Target, a HutD family protein from Burkholderiales: MKLISFDDLVATPWKNGGGVTRELACWPAGAALDDFLWRISIAEVNRSGPFSVFPGVDRVITLLEGDGMQLSFADGERHALTTPLLPYRFCGERNVNAQLAGAAS

Starting design, a 72-residue minibinder: NAAELEKALDALFAGLVELFPEKHREEPKKAFERLKEILLAEERAKEAGRPDEVRFFAANATVIVEINLPRQ

Backbone model:
């Protein structure tokens, strides 16, 4: 019956069309994207492109499935998110672009 | 295999729970338990030779924890 509990999560497509987000939990309950204190979500990244900017928010991203992606930050820093189950922390105010593994830059 | 995955997920989620203040850890634990059960269901179906019967994600899937709390 575990499939039923995940099937009732709403998948929200990104504005840029590069992915889908499913929120697992947030605090306070029902908080919007601009007033949560913490949030846990599943992001499926299906096309290279930018992530949303969240000023003042600490973000920790962990690859669960797939070949992964390279994260390129506006200041020139790059991080390969290609090891499953290995968390990576970054500041949400940074502009970051994801390049899917195996995709051309 | 599912047993190795479960061990790795337990370690991952224990570490992620520590990102939250102690008074806020109950809901993140529940959320991570749901995610663990989903990922294990996929892995067990794959081990049984029926990967298409249990599939939740179509692309690169990530879990994202976002903390918007005052820092010291």
């Amino acid at each position: 019956m575990k499939l039923i509990s995940f099937d009732d999560l709403v998948a929200t497509p990104w504005k840029n069309g590069g992915g889908v987000t499913r929120e697992l939990a947030c605090w306070p309950a029902g908080a919007a994207l601009d007033d949560f204190l913490w949030r846990i979500s599943i992001a499926e990244v299906n096309r290279s492109g930018p992530f949303s900017v969240f000023p003042g928010v600490d973000r920790v991203i962990t690859l669960l499935e797939g070949d992964g992606m390279q994260l390129s930050f506006a200041d020139g820093e790059r991080h390969a998110l290609t090891t499953p189950l290995l968390p990576y922390r970054f500041c949400g105010e940074r502009n970051v672009n994801a390049q899917l593994a195996g995709a051309a830059s | 295999n599912a047993a190795e995955l479960e061990k790795a997920l337990d370690a991952l989620f224990a570490g992620l729970v520590e990102l939250f203040p102690e008074k806020h850890r109950e809901e993140p634990k529940k959320a991570f338990e749901r995610l663990k059960e989903i990922l294990l269901a996929e892995e067990r179906a794959k081990e049984a030779g029926r990967p298409d019967e249990v599939r939740f994600f179509a692309a690169n899937a990530t879990v994202i924890v976002e903390i918007n709390l005052p820092r010291q």

The site was mostly β-sheet. The binder's C-terminal strand lay between two target strands, pairing with Leu37 to Val45 on one side and Asp58 to Glu65 on the other. Two binder helices covered nonpolar target residues, including Trp38, Ile40, Leu64, Leu85 and Pro87.

All structures and outcomes here came from prediction, with nothing measured at the bench. Each candidate was compared with the incumbent, the best design up to that point.

## Candidate 1: p.Ile67Val

The mutation p.Ile67Val came out level in the prediction and was not kept. This binder strand position formed a backbone hydrogen bond with target Asp58 both before and after. Valine is β-branched like isoleucine, and the missing carbon apparently mattered little.

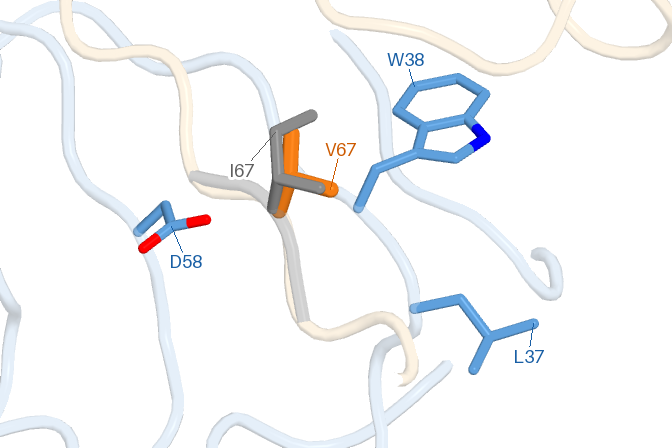
Binder p.Ile67Val, with the old side chain gray, the new one orange, and target Leu37, Trp38 and Asp58 blue. These views use one predicted model apiece and draw its polar contacts as dashes; the description keeps to bonds found in a majority of the models.

## Candidate 2: p.Arg71Lys

The predicted effect of p.Arg71Lys was neutral, so the incumbent stayed. In the binder's tail, arginine had formed a salt bridge with target Asp58, whereas lysine found no lasting partner. That bridge seemed dispensable in this pose.

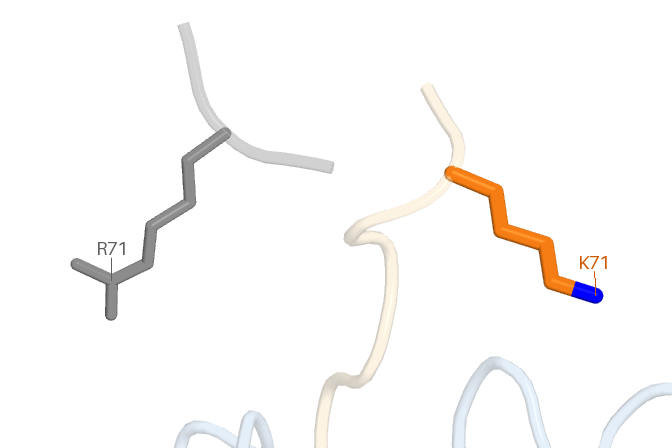
Binder p.Arg71Lys, with the old binder laid onto the new pose and no target residue near enough to draw.

## Candidate 3: p.Asn60Ser

With p.Asn60Ser, the prediction was about the same, and the mutation was dropped. In the loop before the binder's strand, serine gave up asparagine's packing on target Gly66 and Gly68. It retained hydrogen bonds to the backbone of target Val45, Asp67 and Gly68, which may have sufficed.

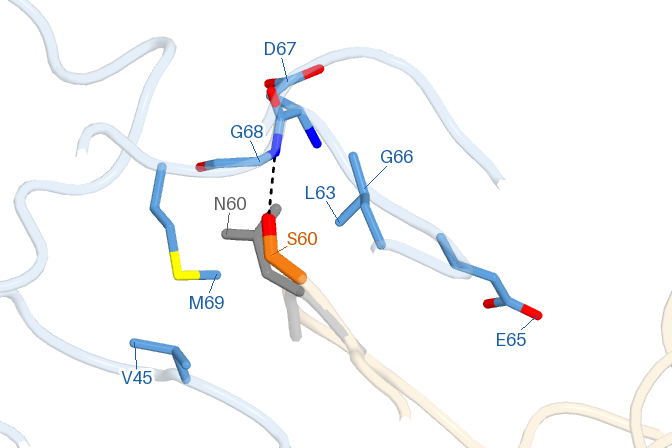
Binder p.Asn60Ser beside target Val45, Leu63 and Glu65 through Met69.

## Candidate 4: p.Glu37Lys

The charge reversal p.Glu37Lys finished even with the incumbent and was set aside. The binder's second helix lost its salt bridge and packing with target Lys2, while binder Phe56 picked up target Ile4. Exposed salt bridges compete with water and often contribute little, which could explain the tie.

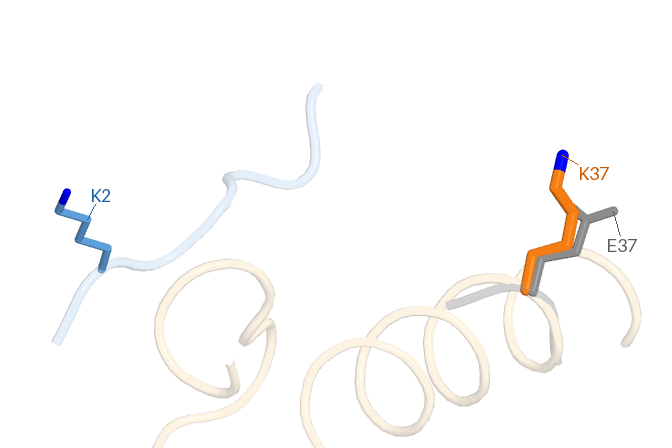
Binder p.Glu37Lys with target Lys2.

## Candidate 5: p.Phe57Tyr

No clear predicted change followed p.Phe57Tyr, and phenylalanine stayed. This binder loop residue still touched target Glu44 and Glu65 as tyrosine, but no longer Phe6 or Ile42. Binder Leu35 reached target Phe6 instead, perhaps compensating, and binder Arg34 lost its hydrogen bond to target Ser5.

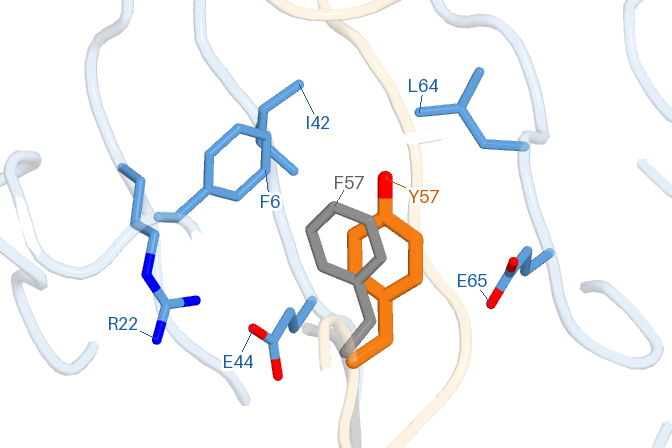
Binder p.Phe57Tyr among target Phe6, Arg22, Ile42, Glu44, Leu64 and Glu65.

## Candidate 6: p.Leu5Phe

The mutation p.Leu5Phe came out neither ahead nor behind and was not adopted. Leucine, in the binder's first helix, had only grazed target Leu85, and the larger ring packed against it. Binder Phe56 also gained contact with target Ser5, while binder Arg34 lost its bond there. The extra packing brought no evident net benefit.

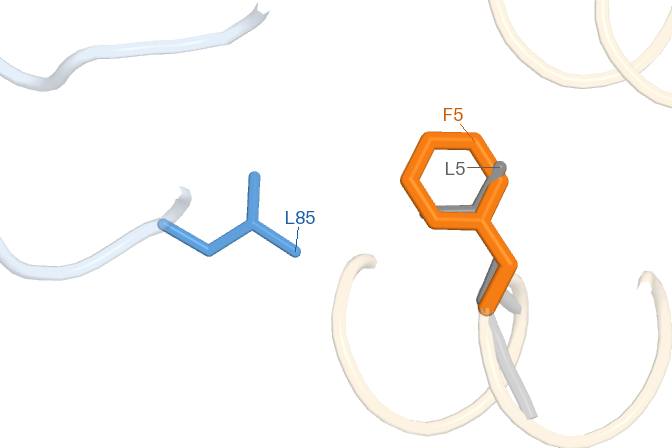
Binder p.Leu5Phe with target Leu85.

## Candidate 7: p.Glu37Phe

For p.Glu37Phe the predicted effect was negligible, leaving the incumbent in place. The binder traded its salt bridge with target Lys2 for nonpolar contact with target Ile4. Since acidic, basic and aromatic residues all fared alike, position 37 appeared permissive.

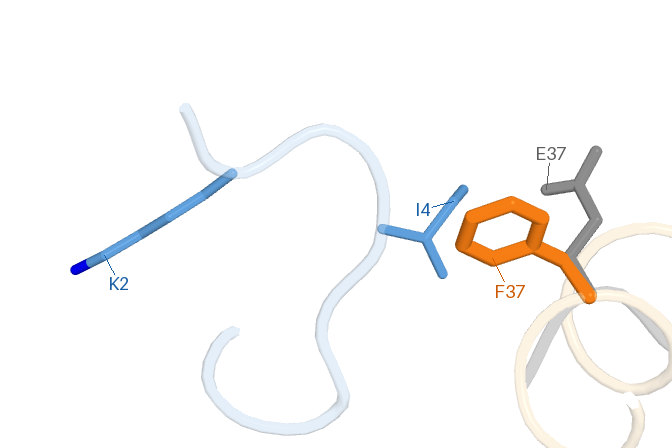
Binder p.Glu37Phe with target Lys2 and Ile4.

## Candidate 8: p.Asn68His

The mutation p.Asn68His came out ahead in the prediction and became the incumbent. Asparagine, in the binder's strand, had paired with the backbone of target Leu37 and touched Phe36, Leu37 and Val57. Histidine paired with target Arg39 and packed among Phe36, Phe54, Val57 and Arg59.

The pose had shifted, with the strand sliding two residues along its partners. Binder Thr62 took over the pairing with target Val45 from binder Asn60 and also hydrogen-bonded to target Gly68. A two-residue slide keeps each side chain on the same face of a sheet, and the ring's fit in a partly aromatic pocket plausibly favored this new register.

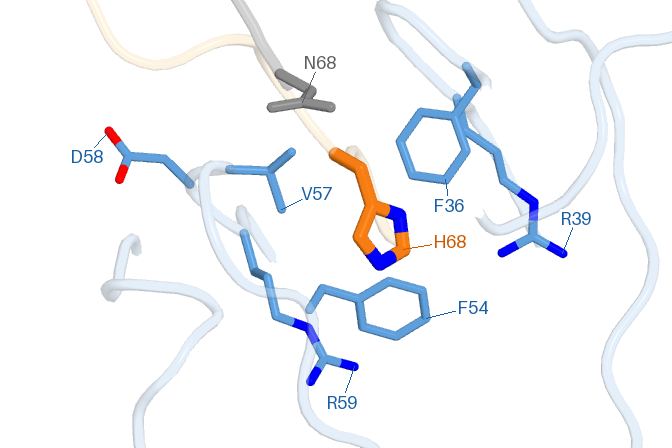
Binder p.Asn68His with target Phe36, Arg39, Phe54, Val57, Asp58 and Arg59, the old binder laid onto the new pose.

## Candidate 9: p.Ile67Met

The predicted effect of p.Ile67Met was negative, and it was rejected. Methionine packed on target Trp38, but its backbone partner changed from target Val60 back to Asp58. Binder Asn60 also reclaimed target Val45 from binder Thr62, so the strand had returned to its original register. Losing β-branching, which favors an extended backbone, may have allowed the slip.

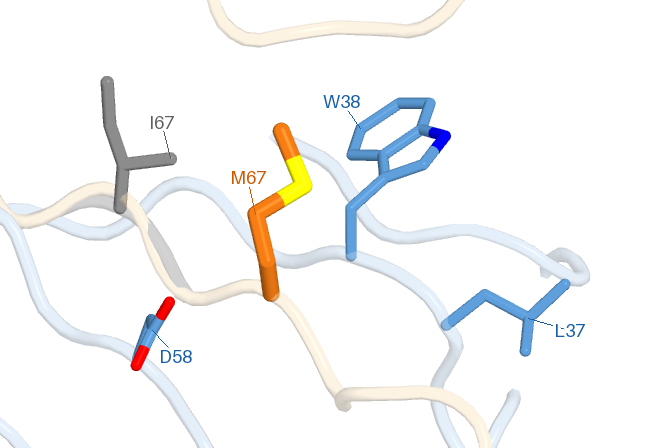
Binder p.Ile67Met with target Leu37, Trp38 and Asp58, the old binder laid onto the new pose.

## Candidate 10: p.Leu9Ile

With p.Leu9Ile the design held level in the prediction, and leucine was retained. In the binder's first helix, leucine had packed on target Leu85, which isoleucine only brushed. As at binder position 5, the amount of contact with that residue seemed to matter little.

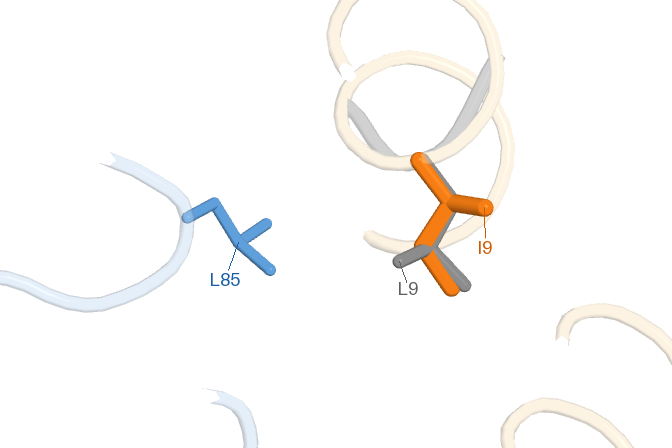
Binder p.Leu9Ile with target Leu85.

## Candidate 11: p.Thr62Ile

The mutation p.Thr62Ile came out behind in the prediction and was discarded. At the start of the binder's strand, threonine had paired with target Val45 and hydrogen-bonded to the backbone of Gly68. Isoleucine paired with target Ala43 and packed on target Ala43, Thr62 and Leu63, while binder Val63 lost its bonds to target Leu64 and Glu65.

This was the original register again. Both side chains are β-branched, so the likelier cause was replacing a small hydroxyl-bearing residue with a larger nonpolar one beside the target's loop.

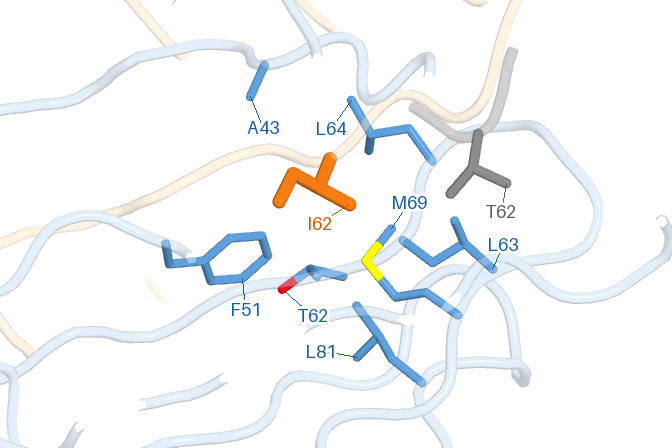
Binder p.Thr62Ile with nearby target residues including Ala43, Thr62 and Leu63, the old binder laid onto the new pose.

## Candidate 12: p.Pro70Ala

For p.Pro70Ala the predicted effect was positive, making it the new incumbent alongside His68. Proline, at the end of the binder's strand, had packed on target Leu37 but had no backbone NH to donate. Alanine kept the packing and added a backbone hydrogen bond to that residue. Binder Arg71 also paired with target Gly56 and packed on target Asp58, so the gain probably came from extending the shared sheet.

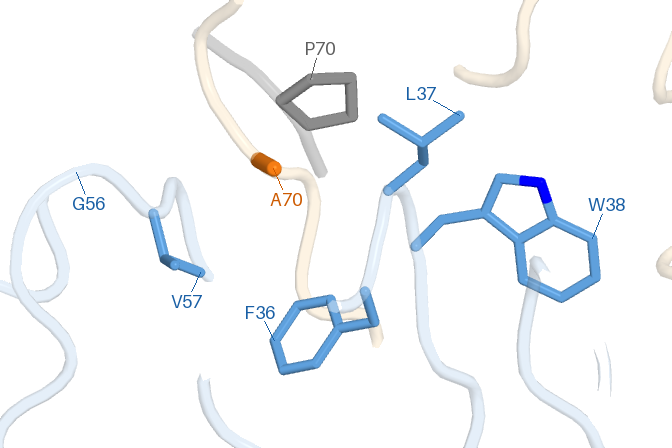
Binder p.Pro70Ala with target Phe36, Leu37, Trp38, Gly56 and Val57.

## Candidate 13: p.Leu69Gly

With p.Leu69Gly the design fell behind in the prediction, and leucine stayed. This binder strand position switched its backbone pairing from target Asp58 to Gly56. Binder Thr62 lost its bonds to target Val45 and Gly68, and binder Asn60 took Val45 back. Glycine is flexible and a poor strand former, which likely let the register slip.

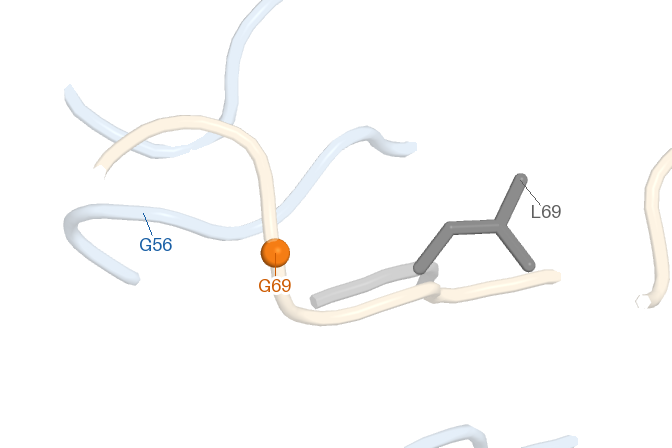
Binder p.Leu69Gly with target Gly56, the old binder laid onto the new pose.

## Candidate 14: p.Leu69Ile

The mutation p.Leu69Ile tied with the incumbent and was not carried forward. The backbone bond to target Asp58 survived, while binder Glu66 gained packing on target Ala43 and binder His68 a hydrogen bond to target Arg59. Together with the glycine result, this suggested that position 69 needed a strand-compatible residue more than leucine specifically.

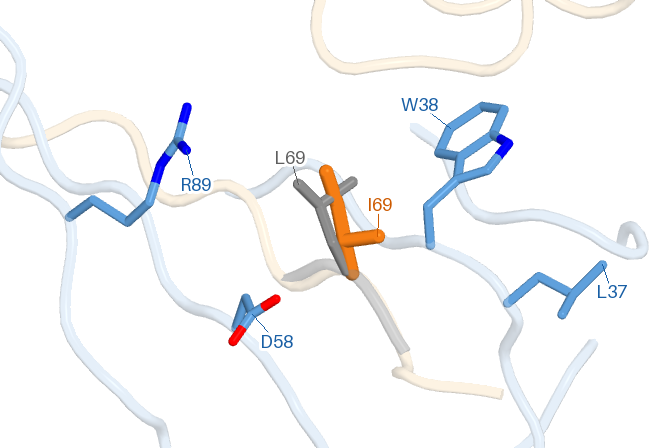
Binder p.Leu69Ile with target Leu37, Trp38, Asp58 and Arg89.

## Candidate 15: p.Ile67Val

Tried in the shifted register, p.Ile67Val again had a neutral predicted effect and was left out. Valine preserved the binder's backbone bond to target Val60, which methionine had lost. That supported the idea that β-branching helped here.

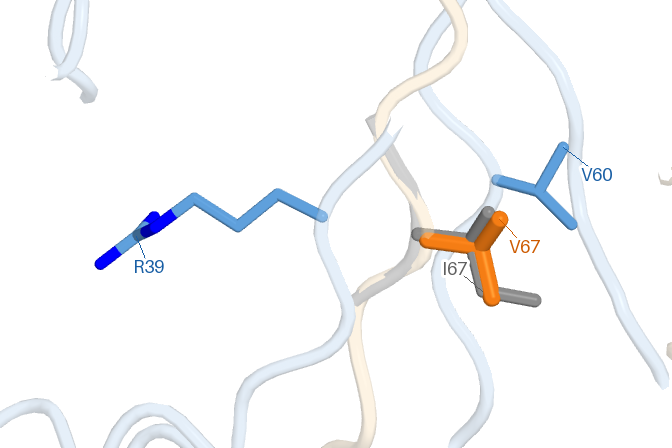
Binder p.Ile67Val with target Arg39 and Val60.

## Candidate 16: p.His24Glu

The prediction hardly moved with p.His24Glu, so histidine remained. In the loop between the binder's helices, packing on target Trp27 gave way to a hydrogen bond with target Trp38. One modest contact may simply have replaced another.

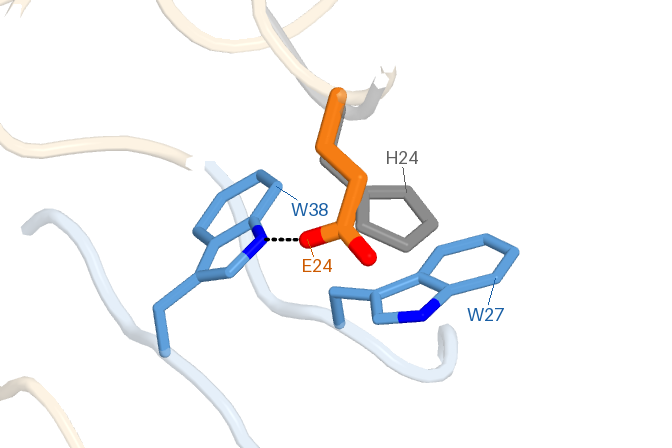
Binder p.His24Glu with target Trp27 and Trp38.

## Candidate 17: p.Leu16Ser

The mutation p.Leu16Ser came out roughly even and was not kept. Leucine, in the binder's first helix, had packed on target Pro87, while serine made no consistent contact. The contacts did not explain why this loss was tolerated.

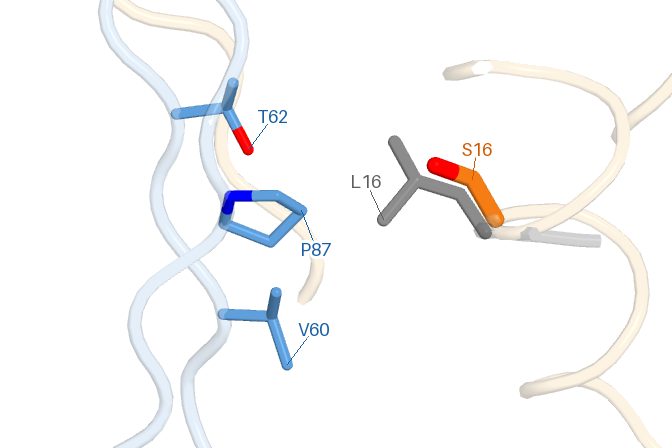
Binder p.Leu16Ser with target Val60, Thr62 and Pro87.

The best design overall carried p.Asn68His and p.Pro70Ala. It came out far ahead of the start in the prediction, with a confidently modelled interface.

Final sequence: NAAELEKALDALFAGLVELFPEKHREEPKKAFERLKEILLAEERAKEAGRPDEVRFFAANATVIVEIHLARQ

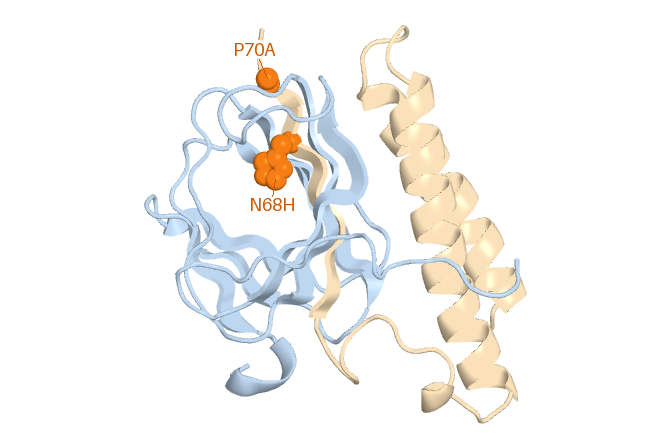
The final complex, with the target pale blue, the binder pale orange and the side chains changed from the start as orange spheres.

The predictions favored a binder strand, positions 62 to 70, paired with the target on both sides in the shifted register. They preferred small, polar threonine at 62 beside target Gly68, β-branched isoleucine or valine at 67, and histidine at 68 among target Phe36, Phe54, Val57 and Arg59. Leucine or isoleucine served at 69, and alanine at 70 offered a backbone NH to target Leu37.

The binder's helices and loops supplied nonpolar cover, with Phe20, Pro28 and Phe32 over target Ile40, and Leu35 and Leu39 over target Leu64, though these positions were never varied. Single mutations at binder positions 5, 9, 16, 24, 37 and 57 changed little.

The residues to avoid in the binder, by these predictions, were proline at 70, which limited backbone pairing, and isoleucine at 62, methionine at 67 and glycine at 69. Those three each sent the strand back to its original register and came out behind, even where the new side chain gained packing.